The target is UPF0215 protein NEQ431 from Nanoarchaeum equitans: MKKFARFIGIDDGYFVRNVHKKTKLIGAITKHTILDGVLSREITIDGDDVSEKIIDMIKNSNHYYQIRGIILYGITFAGFNIADVELIYKNLGLPIIIVMERPPKDIFYKAIEKYKPNGIELIKKAGPIYKTKTPFGYTYYQVYGIDKDTASNIINNLAIVSKIPEPARVAHMIARGVTKGDSSKPRAGGDSNPGPAG

The starting antibody Fv, numbered sequentially along each chain: VH: QVQLQESGPGLVKPSETLSLTCTVSGGSITDYYVHWVRQAPGKGLEWLGYIYHTGDTKYNTPFTSRLTISVDTSKNQFSLKLSSVTAADTAVYYCARDEETQEYDSEWIFEGYFDYWGQGTLVTVSS VL: EIVLTQSPDFQSVTPKEKVTITCRASQSIGSDIHWYQQKPDQSPKLLIKYASDSFSGIPSRFSGSGSGTDFTLTINSLEAEDAATYYCQQSNSWPYTFGQGTKLEIK

Folding the sequences together gives this model.
């Protein structure tokens, strides 16, 4: 893995259904593990615009030609706004890695079937879920436009303080910070995992 | 600090409706689900259902015809009604908090564990 | 519906001993298991979430392990205050379900 390769991590911000109509979409560009830029857009809660917003945000950045890959923090954004990895790959020519802290529950798939049934095809496009061991535990991931072993190496090179690679972890922190005012999780619920959610 | 407290009549006659309220204090209700769990005397825990602040509910299958869970967001109150009760419905009734997940990865919205519980209220179904 | 079967149902234990409680799920649930302690006339108290993650403020003598279908709660060096009933609970699939409980008494 090139030690100076740039990656963009993508995550969305805090929201409350039936109160908010939109939330932030954050792209964190790292040179290796060092933050090199931050991009933002807005996306619609439970909408269909995240893929176009990801494409637009990256294509119109000064970093586009230097970015070697996209790291999505999950496939769902702002609730049921589901990334179309095929569309994103076709428009940007960039490999995509989707990272997760835990494998999805059966409850998740049942909720997609009920509330966003056209999202099932988008989830299928992302392929099978793999896992890789990091010094911080197992990271779960899916790939598009890149083989799983190369993606595993990228994850391990970029996961320096948690099992979530720095681009995605930083995107999460920024998204929470700008939408909720604090990137930290509330103290009352205590969580021993190094966690996004604030 | 978030607190949950159940209230309601402790005695209900057979065939009538059991009605309880869970009052939430010490925070916003927009970040979590309220679940109802009951425990018959000397028995284990049984999940009844949940409600979200939007009014969305899910009920355990045996109760779908008798159970109604509702919310009054202006009062931070959640209500449970169980119709056509029998002696088998005698139990301590708890409301409990299940946070909305703060990870926006592939999971939908439930942490899945109960970090805060009310103190419980005993409801006896007897003539 | 996912059935959780705990073992043992009851155990009389001596202080300072190591105690192991198991929970078996009727199908794979990943690590979506949580452990609670319930003392007489009290509400359940969360000990362990997601099989192995200690909840805030829980004494270090409590630990959890397992994935898939077989899960274990371990109490290292039991204390008198640990006399209680212990429940596992799964959150993988609806409905949420609890194990039948394991009652620990101090000898």
């Amino acid at each position: 893995m090139k030690k100076f390769a740039r990656f963009i991590g993508i995550d969305d911000g805090y929201f409350v259904r039936n109160v908010h109509k939109k939330t932030k979409l954050i792209g964190a560009i790292t040179k290796h593990t060092i933050l090199d830029g931050v991009l933002s857009r807005e996306i619609t809660i439970d909408g269909d615009d995240v893929s176009e917003k990801i494409i637009d945000m990256i294509k119109n950045s000064n970093h586009y030609y230097q970015i070697r890959g996209i790291i999505l923090y999950g496939i769902t954004f702002a609730g049921f706004n589901i990334a179309d990895v095929e569309l994103i790959y076709k428009n940007l020519g960039l490999p995509i890695i989707i990272v997760m802290e835990r494998p999805p529950k059966d409850i998740f798939y049942k909720a997609i079937e009920k509330y966003k049934p056209n999202g099932i095809e988008l989830i299928k496009k992302a392929g099978p879920i793999y896992k890789t061991k990091t010094p911080f535990g197992y990271t779960y991931y899916q790939v598009y436009g890149i083989d799983k072993d190369t993606a595993s190496n990228i994850i391990n090179n970029l996961a320096i303080v948690s099992k979530i690679p720095e681009p995605a972890r930083v995107a999460h922190m920024i998204a929470r910070g700008v939408t909720k005012g604090d990137s930290s999780k509330p103290r009352a619920g205590g969580d021993s995992n190094p966690g996004p959610a604030g | 600090q978030v607190q949950l407290q159940e209230s309601g009549p402790g005695l209900v006659k057979p065939s009538e409706t059991l009605s309880l309220t869970c009052t939430v204090s010490g925070g916003s209700i927009t970040d979590y689900y309220v679940h109802w769990v009951r425990q018959a005397p000397g028995k284990g825990l049984e999940w009844l259902g949940y409600i979200y602040h939007t009014g969305d509910t899910k009920y355990n299958t045996p109760f779908t015809s008798r159970l109604t869970i509702s919310v009054d967001t202006s009062k931070n109150q959640f209500s449970l009604k169980l119709s056509s009760v029998t002696a088998a419905d005698t139990a301590v009734y708890y409301c409990a908090r299940d946070e909305e997940t703060q990870e926006y990865d592939s999971e939908w919205i439930f942490e899945g564990y109960f970090d805060y519980w009310g103190q419980g209220t005993l409801v006896t179904v007897s003539s | 519906e996912i059935v959780l079967t705990q073992s043992p149902d009851f155990q009389s234990v001596t202080p300072k001993e190591k105690v192991t409680i198991t929970c078996r799920a009727s199908q794979s649930i990943g690590s979506d298991i949580h452990w609670y302690q319930q003392k007489p006339d009290q509400s359940p108290k969360l000990l362990i979430k997601y099989a192995s993650d200690s909840f805030s403020g829980i004494p270090s003598r409590f630990s959890g392990s397992g994935s898939g279908t077989d899960f274990t709660l371990t109490i290292n060096s039991l204390e008198a205050e640990d006399a209680a009933t212990y429940y596992c609970q799964q959150s993988n699939s609806w409905p949420y379900t609890f194990g039948q409980g394991t009652k620990l008494e101090i000898k």

All structures and outcomes here are computed predictions, not measurements.

## Candidate 1

Heavy S106V/light K49R is predicted to impair binding. Valine rests against target T76 and F108, where serine only grazed T76. Arginine, however, loses lysine's salt bridge to target D191 despite keeping its charge, and the shifted binder gives up contacts with target Y14 and V16. Either mutation could be responsible. The starting design remains the reference, the best design so far.

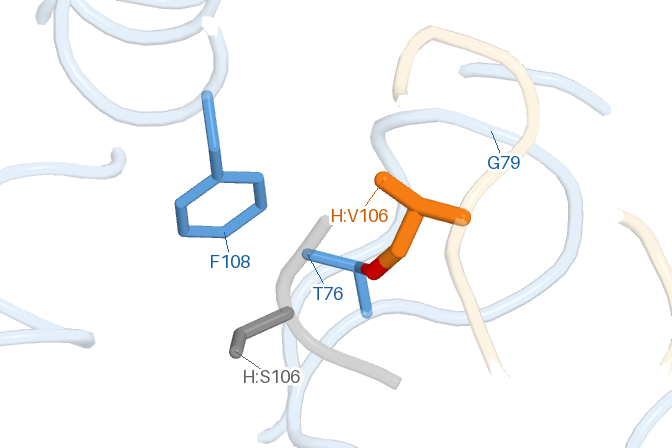
Heavy S106V near target T76 and F108, with the old binder laid onto the new pose, the old side chain gray, the new orange and target residues blue. Each close-up shows one of several predicted models, with close polar atoms joined by dashes; the text follows the consensus of the predictions, so the two can differ.

## Candidate 2

Predicted binding with heavy D105G/light D53E improves. Light D53 had no stable contact, whereas glutamate, one methylene longer, forms a salt bridge with target R102. Heavy G105 lies near target D11 and D12, where removing an acid may avoid repulsion. The pose shifts, and the two contributions cannot be separated. Both mutations enter the reference.

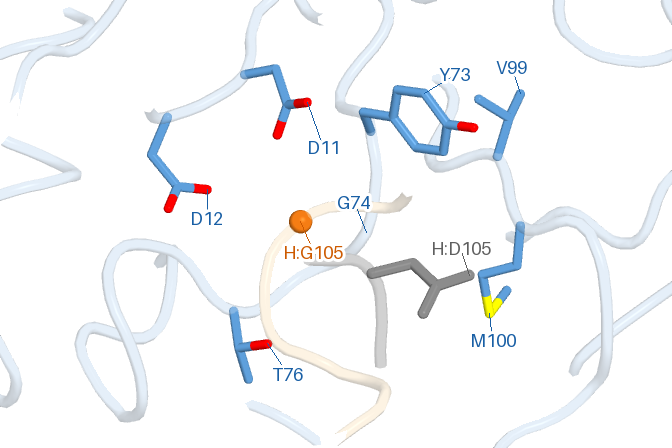
Heavy D105G near target D11, D12 and Y73.

## Candidate 3

The heavy D56N/light E53D mutant is expected to bind far less avidly than the reference. Heavy D56 had no regular partner, while light E53 paired with target R102. Shortening that glutamate may break the pair, but no reliable pose emerges to show it. Neither mutation is kept.

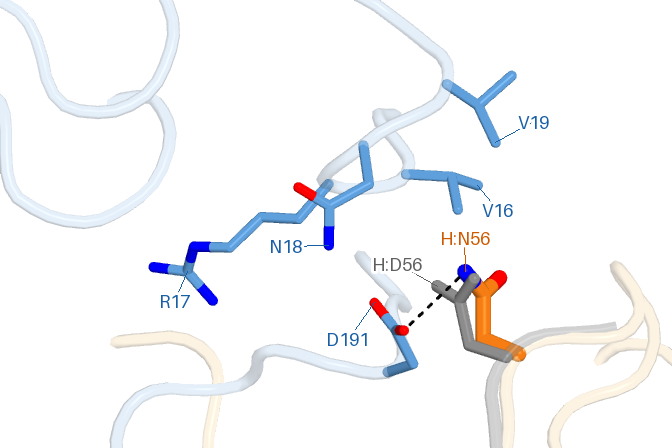
Heavy D56N near target R17 and N18, with the old binder laid onto the new pose.

## Candidate 4

With heavy E103L/light E53D in the sequence, computed affinity is far lower. Leucine cannot reproduce heavy E103's salt bridge to target K185, and the acid facing target R102 is again shortened. The new pose is too uncertain to interpret. Two large losses share light E53D, which casts suspicion on it without isolating it. The reference stands.

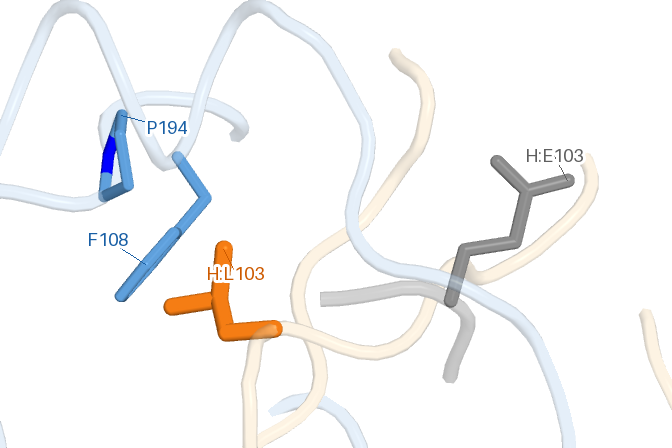
Heavy E103L near target F108 and P194, with the old binder laid onto the new pose.

## Candidate 5

The model estimates that heavy K58E boosts binding. Lysine made no lasting contact, and glutamate only brushes target K114 in a shifted pose. Charges act at a distance, so replacing a positive one with a negative one near K114 plausibly helps even without a salt bridge. This mutation is tested alone, earns the credit and joins the reference.

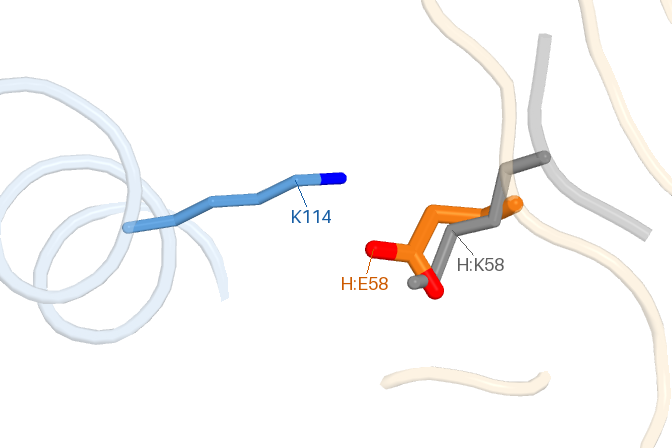
Heavy K58E near target K114.

## Candidate 6

Predicted affinity for heavy Q102M/W108Y probably goes down. Methionine settles against target H172 and R176, which glutamine only skimmed. Tyrosine keeps tryptophan's contacts with target F80 and Y115 and adds A111. Yet the binder moves, breaking the light E53 salt bridge and heavy D31's hydrogen bond to target Y14, which may outweigh the added packing. Both mutations are dropped.

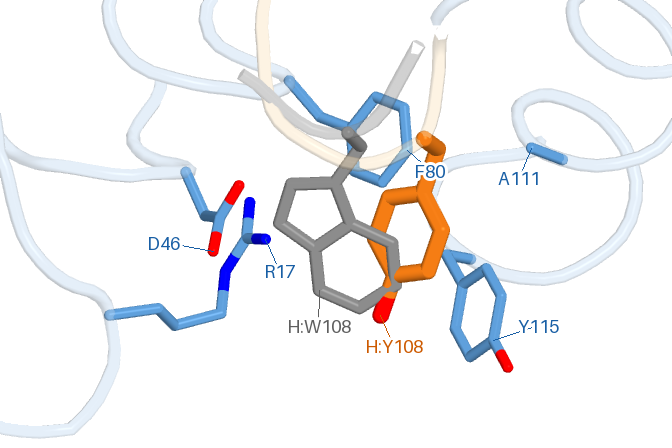
Heavy W108Y near target F80, A111 and Y115.

## Candidate 7

Heavy Y50M is predicted to make essentially no difference to binding. Neither side chain engages the target consistently. As the pose shifts, target Y14 trades its hydrogen bond with heavy D31 for one with heavy T30, perhaps an even exchange. The reference keeps tyrosine.

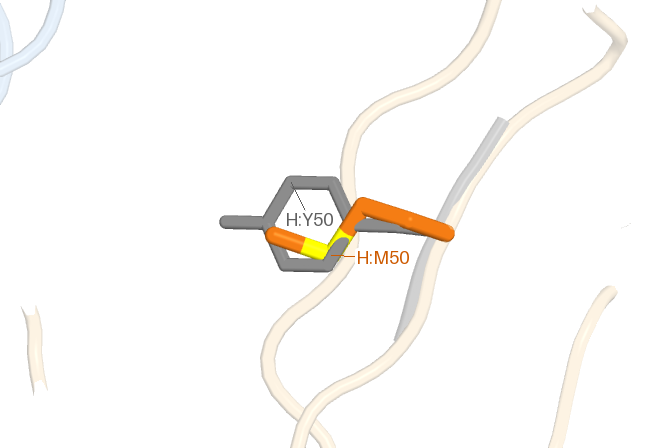
Heavy Y50M, with no target residue close enough to draw.

## Candidate 8

Modelled binding with heavy D56L/T57Y worsens sharply. Leucine makes fuller contact with target Y115 than aspartate did, while tyrosine, like threonine, merely grazes target K114. These contacts do not explain the loss. Removing an acid near K114 could matter, as could fitting a bulky ring into CDR-H2. The reference is unchanged.

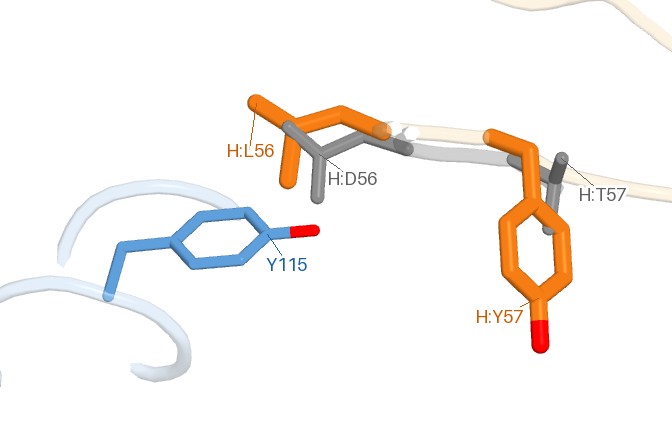
Heavy D56L/T57Y near target Y115.

## Candidate 9

The heavy Q102K/E107G mutant is expected to bind more avidly than the reference. Position 102 exchanges glancing contacts with target H172 and R176 for one with G13, and position 107 loses its faint contact with target R17. Meanwhile, light Y50 replaces light S91 in hydrogen bonding to target K105. The contacts offer no clear cause, though glycine may let CDR-H3 adopt a more favorable shape. Both mutations are carried forward.

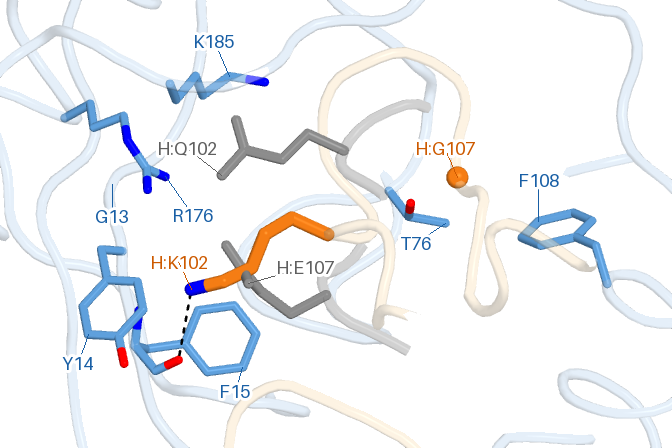
Heavy Q102K/E107G near target G13, Y14 and R176.

## Candidate 10

With heavy K102M/Y116K in place, computed affinity is about the same. Methionine lies against target H172, R176 and G198, where lysine hardly met the target, and position 116 has no stable contact either way. Hydrogen bonds from heavy D56 to target Y115 and light Y50 to target K105 disappear, possibly cancelling the extra packing. Neither mutation is adopted.

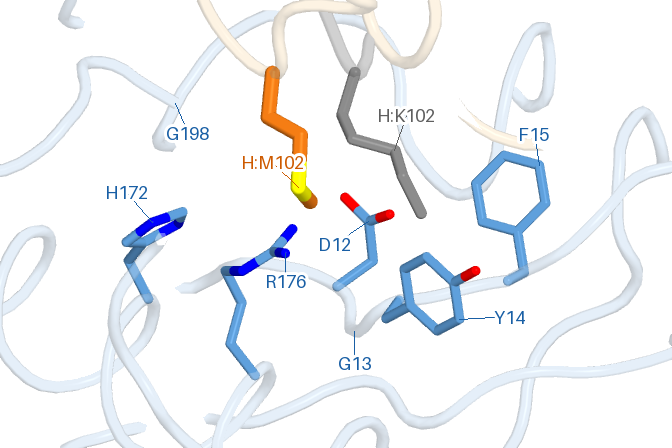
Heavy K102M near target H172, R176 and G198.

## Candidate 11

The model estimates that heavy W108Q/light E53Y greatly diminishes binding. Heavy W108 has no persistent contact in this reference, while glutamine meets target R102 and hydrogen bonds to the backbone of target P103. Light Y53 lies against target G195 and P196 but, being neutral, cannot keep the salt bridge to R102. That loss is a plausible cause, although the paired mutation and shifted pose leave it unproven. The reference stays.

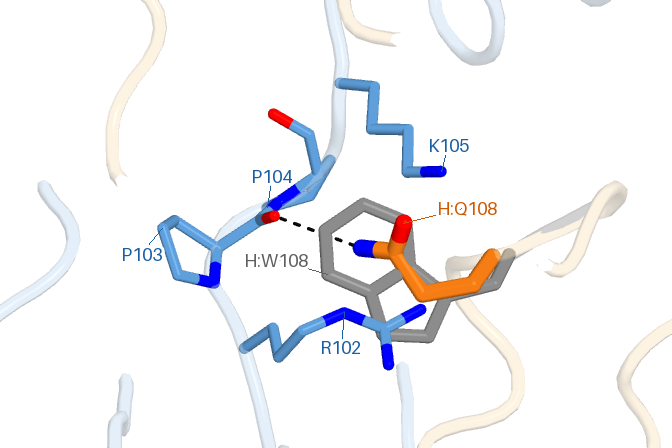
Heavy W108Q near target R102 and P103.

## Candidate 12

Predicted affinity for heavy D31S stays about the same. Serine loses aspartate's hydrogen bond to target Y14, while contacts appear elsewhere, including a salt bridge from heavy E99 to target K185. The Y14 bond therefore seems dispensable or easily offset. The reference retains aspartate.

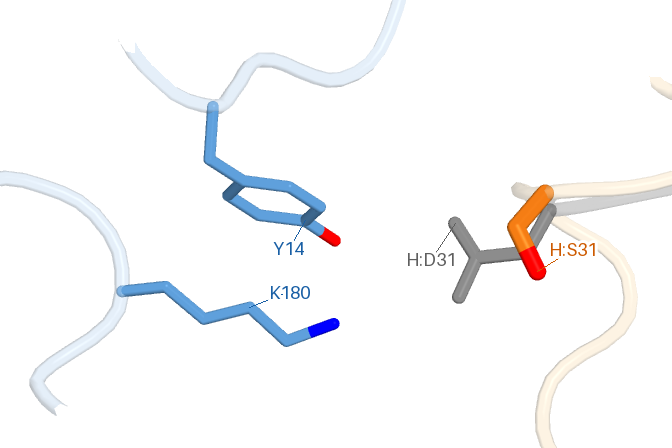
Heavy D31S near target Y14 and K180.

## Candidate 13

Heavy G107E/light Y50I is predicted to impair binding. Glutamate reaches target F15, where glycine had no regular contact. Isoleucine still leans on target R102 but lacks tyrosine's hydroxyl and loses the hydrogen bond to target K105. The light E53 salt bridge also breaks as the pose moves. Lost polar contacts or reduced loop freedom could be responsible, and neither mutation is kept.

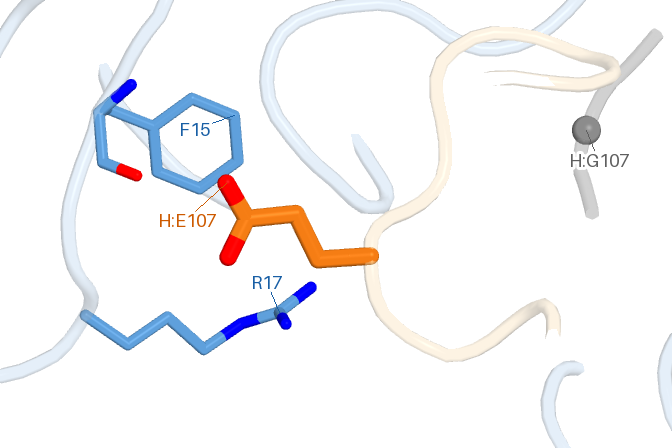
Heavy G107E near target F15 and R17, with the old binder laid onto the new pose.

## Candidate 14

Modelled binding with heavy D56F/G107E worsens greatly. Phenylalanine gives up aspartate's hydrogen bond and packing with target Y115 and only skims target R17. Glutamate gains a salt bridge to target R176 that glycine could not make, but the shifted pose parts heavy F110 from target I107. The new charge pair apparently cannot repay these losses, and the reference stands.

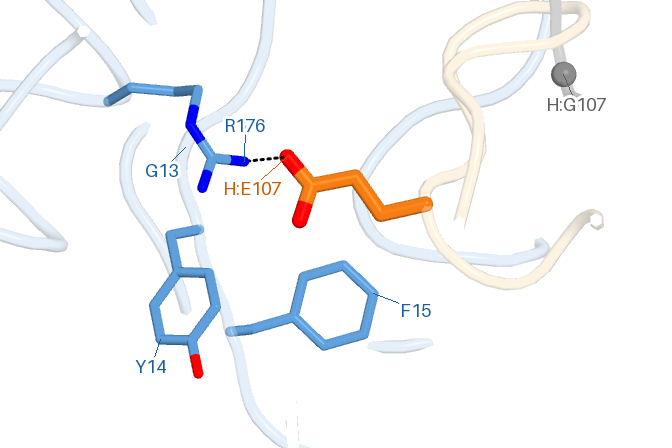
Heavy G107E near target F15 and R176, with the old binder laid onto the new pose.

## The best design and what the predictions favor

Candidate 9 is best overall, with predicted binding far better than the start. It carries heavy K58E/Q102K/D105G/E107G and light D53E: VH: QVQLQESGPGLVKPSETLSLTCTVSGGSITDYYVHWVRQAPGKGLEWLGYIYHTGDTEYNTPFTSRLTISVDTSKNQFSLKLSSVTAADTAVYYCARDEETKEYGSGWIFEGYFDYWGQGTLVTVSS VL: EIVLTQSPDFQSVTPKEKVTITCRASQSIGSDIHWYQQKPDQSPKLLIKYASESFSGIPSRFSGSGSGTDFTLTINSLEAEDAATYYCQQSNSWPYTFGQGTKLEIK

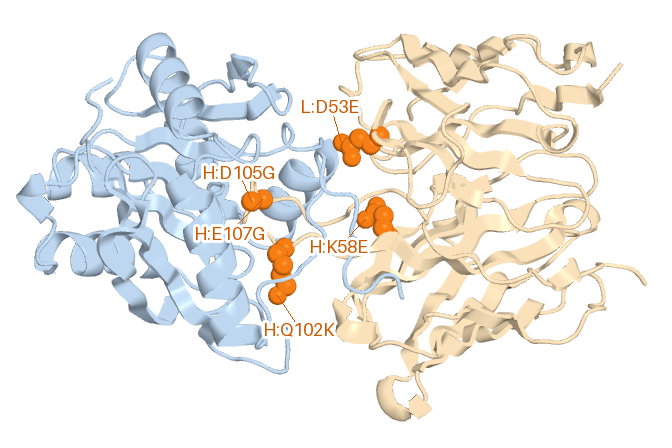
The final complex, with the target pale blue, the binder pale orange and side chains that differ from the start as orange spheres.

This confidently predicted interface centers on target R102, K105 and I107. At R102, the predictions favor a long acid at light 53 and tyrosine at light 50, which can both pack there and hydrogen bond to K105. Light D32 and the backbones of heavy F110 and E111 also hold K105. The aromatic rings of heavy F110 and light W94 cover I107, while light N92 forms backbone hydrogen bonds with target D106 and I107.

Near target K114 and Y115, the predictions favor acids: glutamate at heavy 58, the only gain tested alone, and aspartate at heavy 56. Glycines at heavy 105 and 107 accompany gains, though always with another mutation. Heavy 31 and 50 each tolerate the one substitution tried.

The predictions argue against shortening or neutralizing light E53, making heavy 56 hydrophobic, or restoring glutamate at heavy 107, all on evidence from paired mutations. They favor preserving the polar contacts with target R102, K105 and Y115 over adding packing at their expense.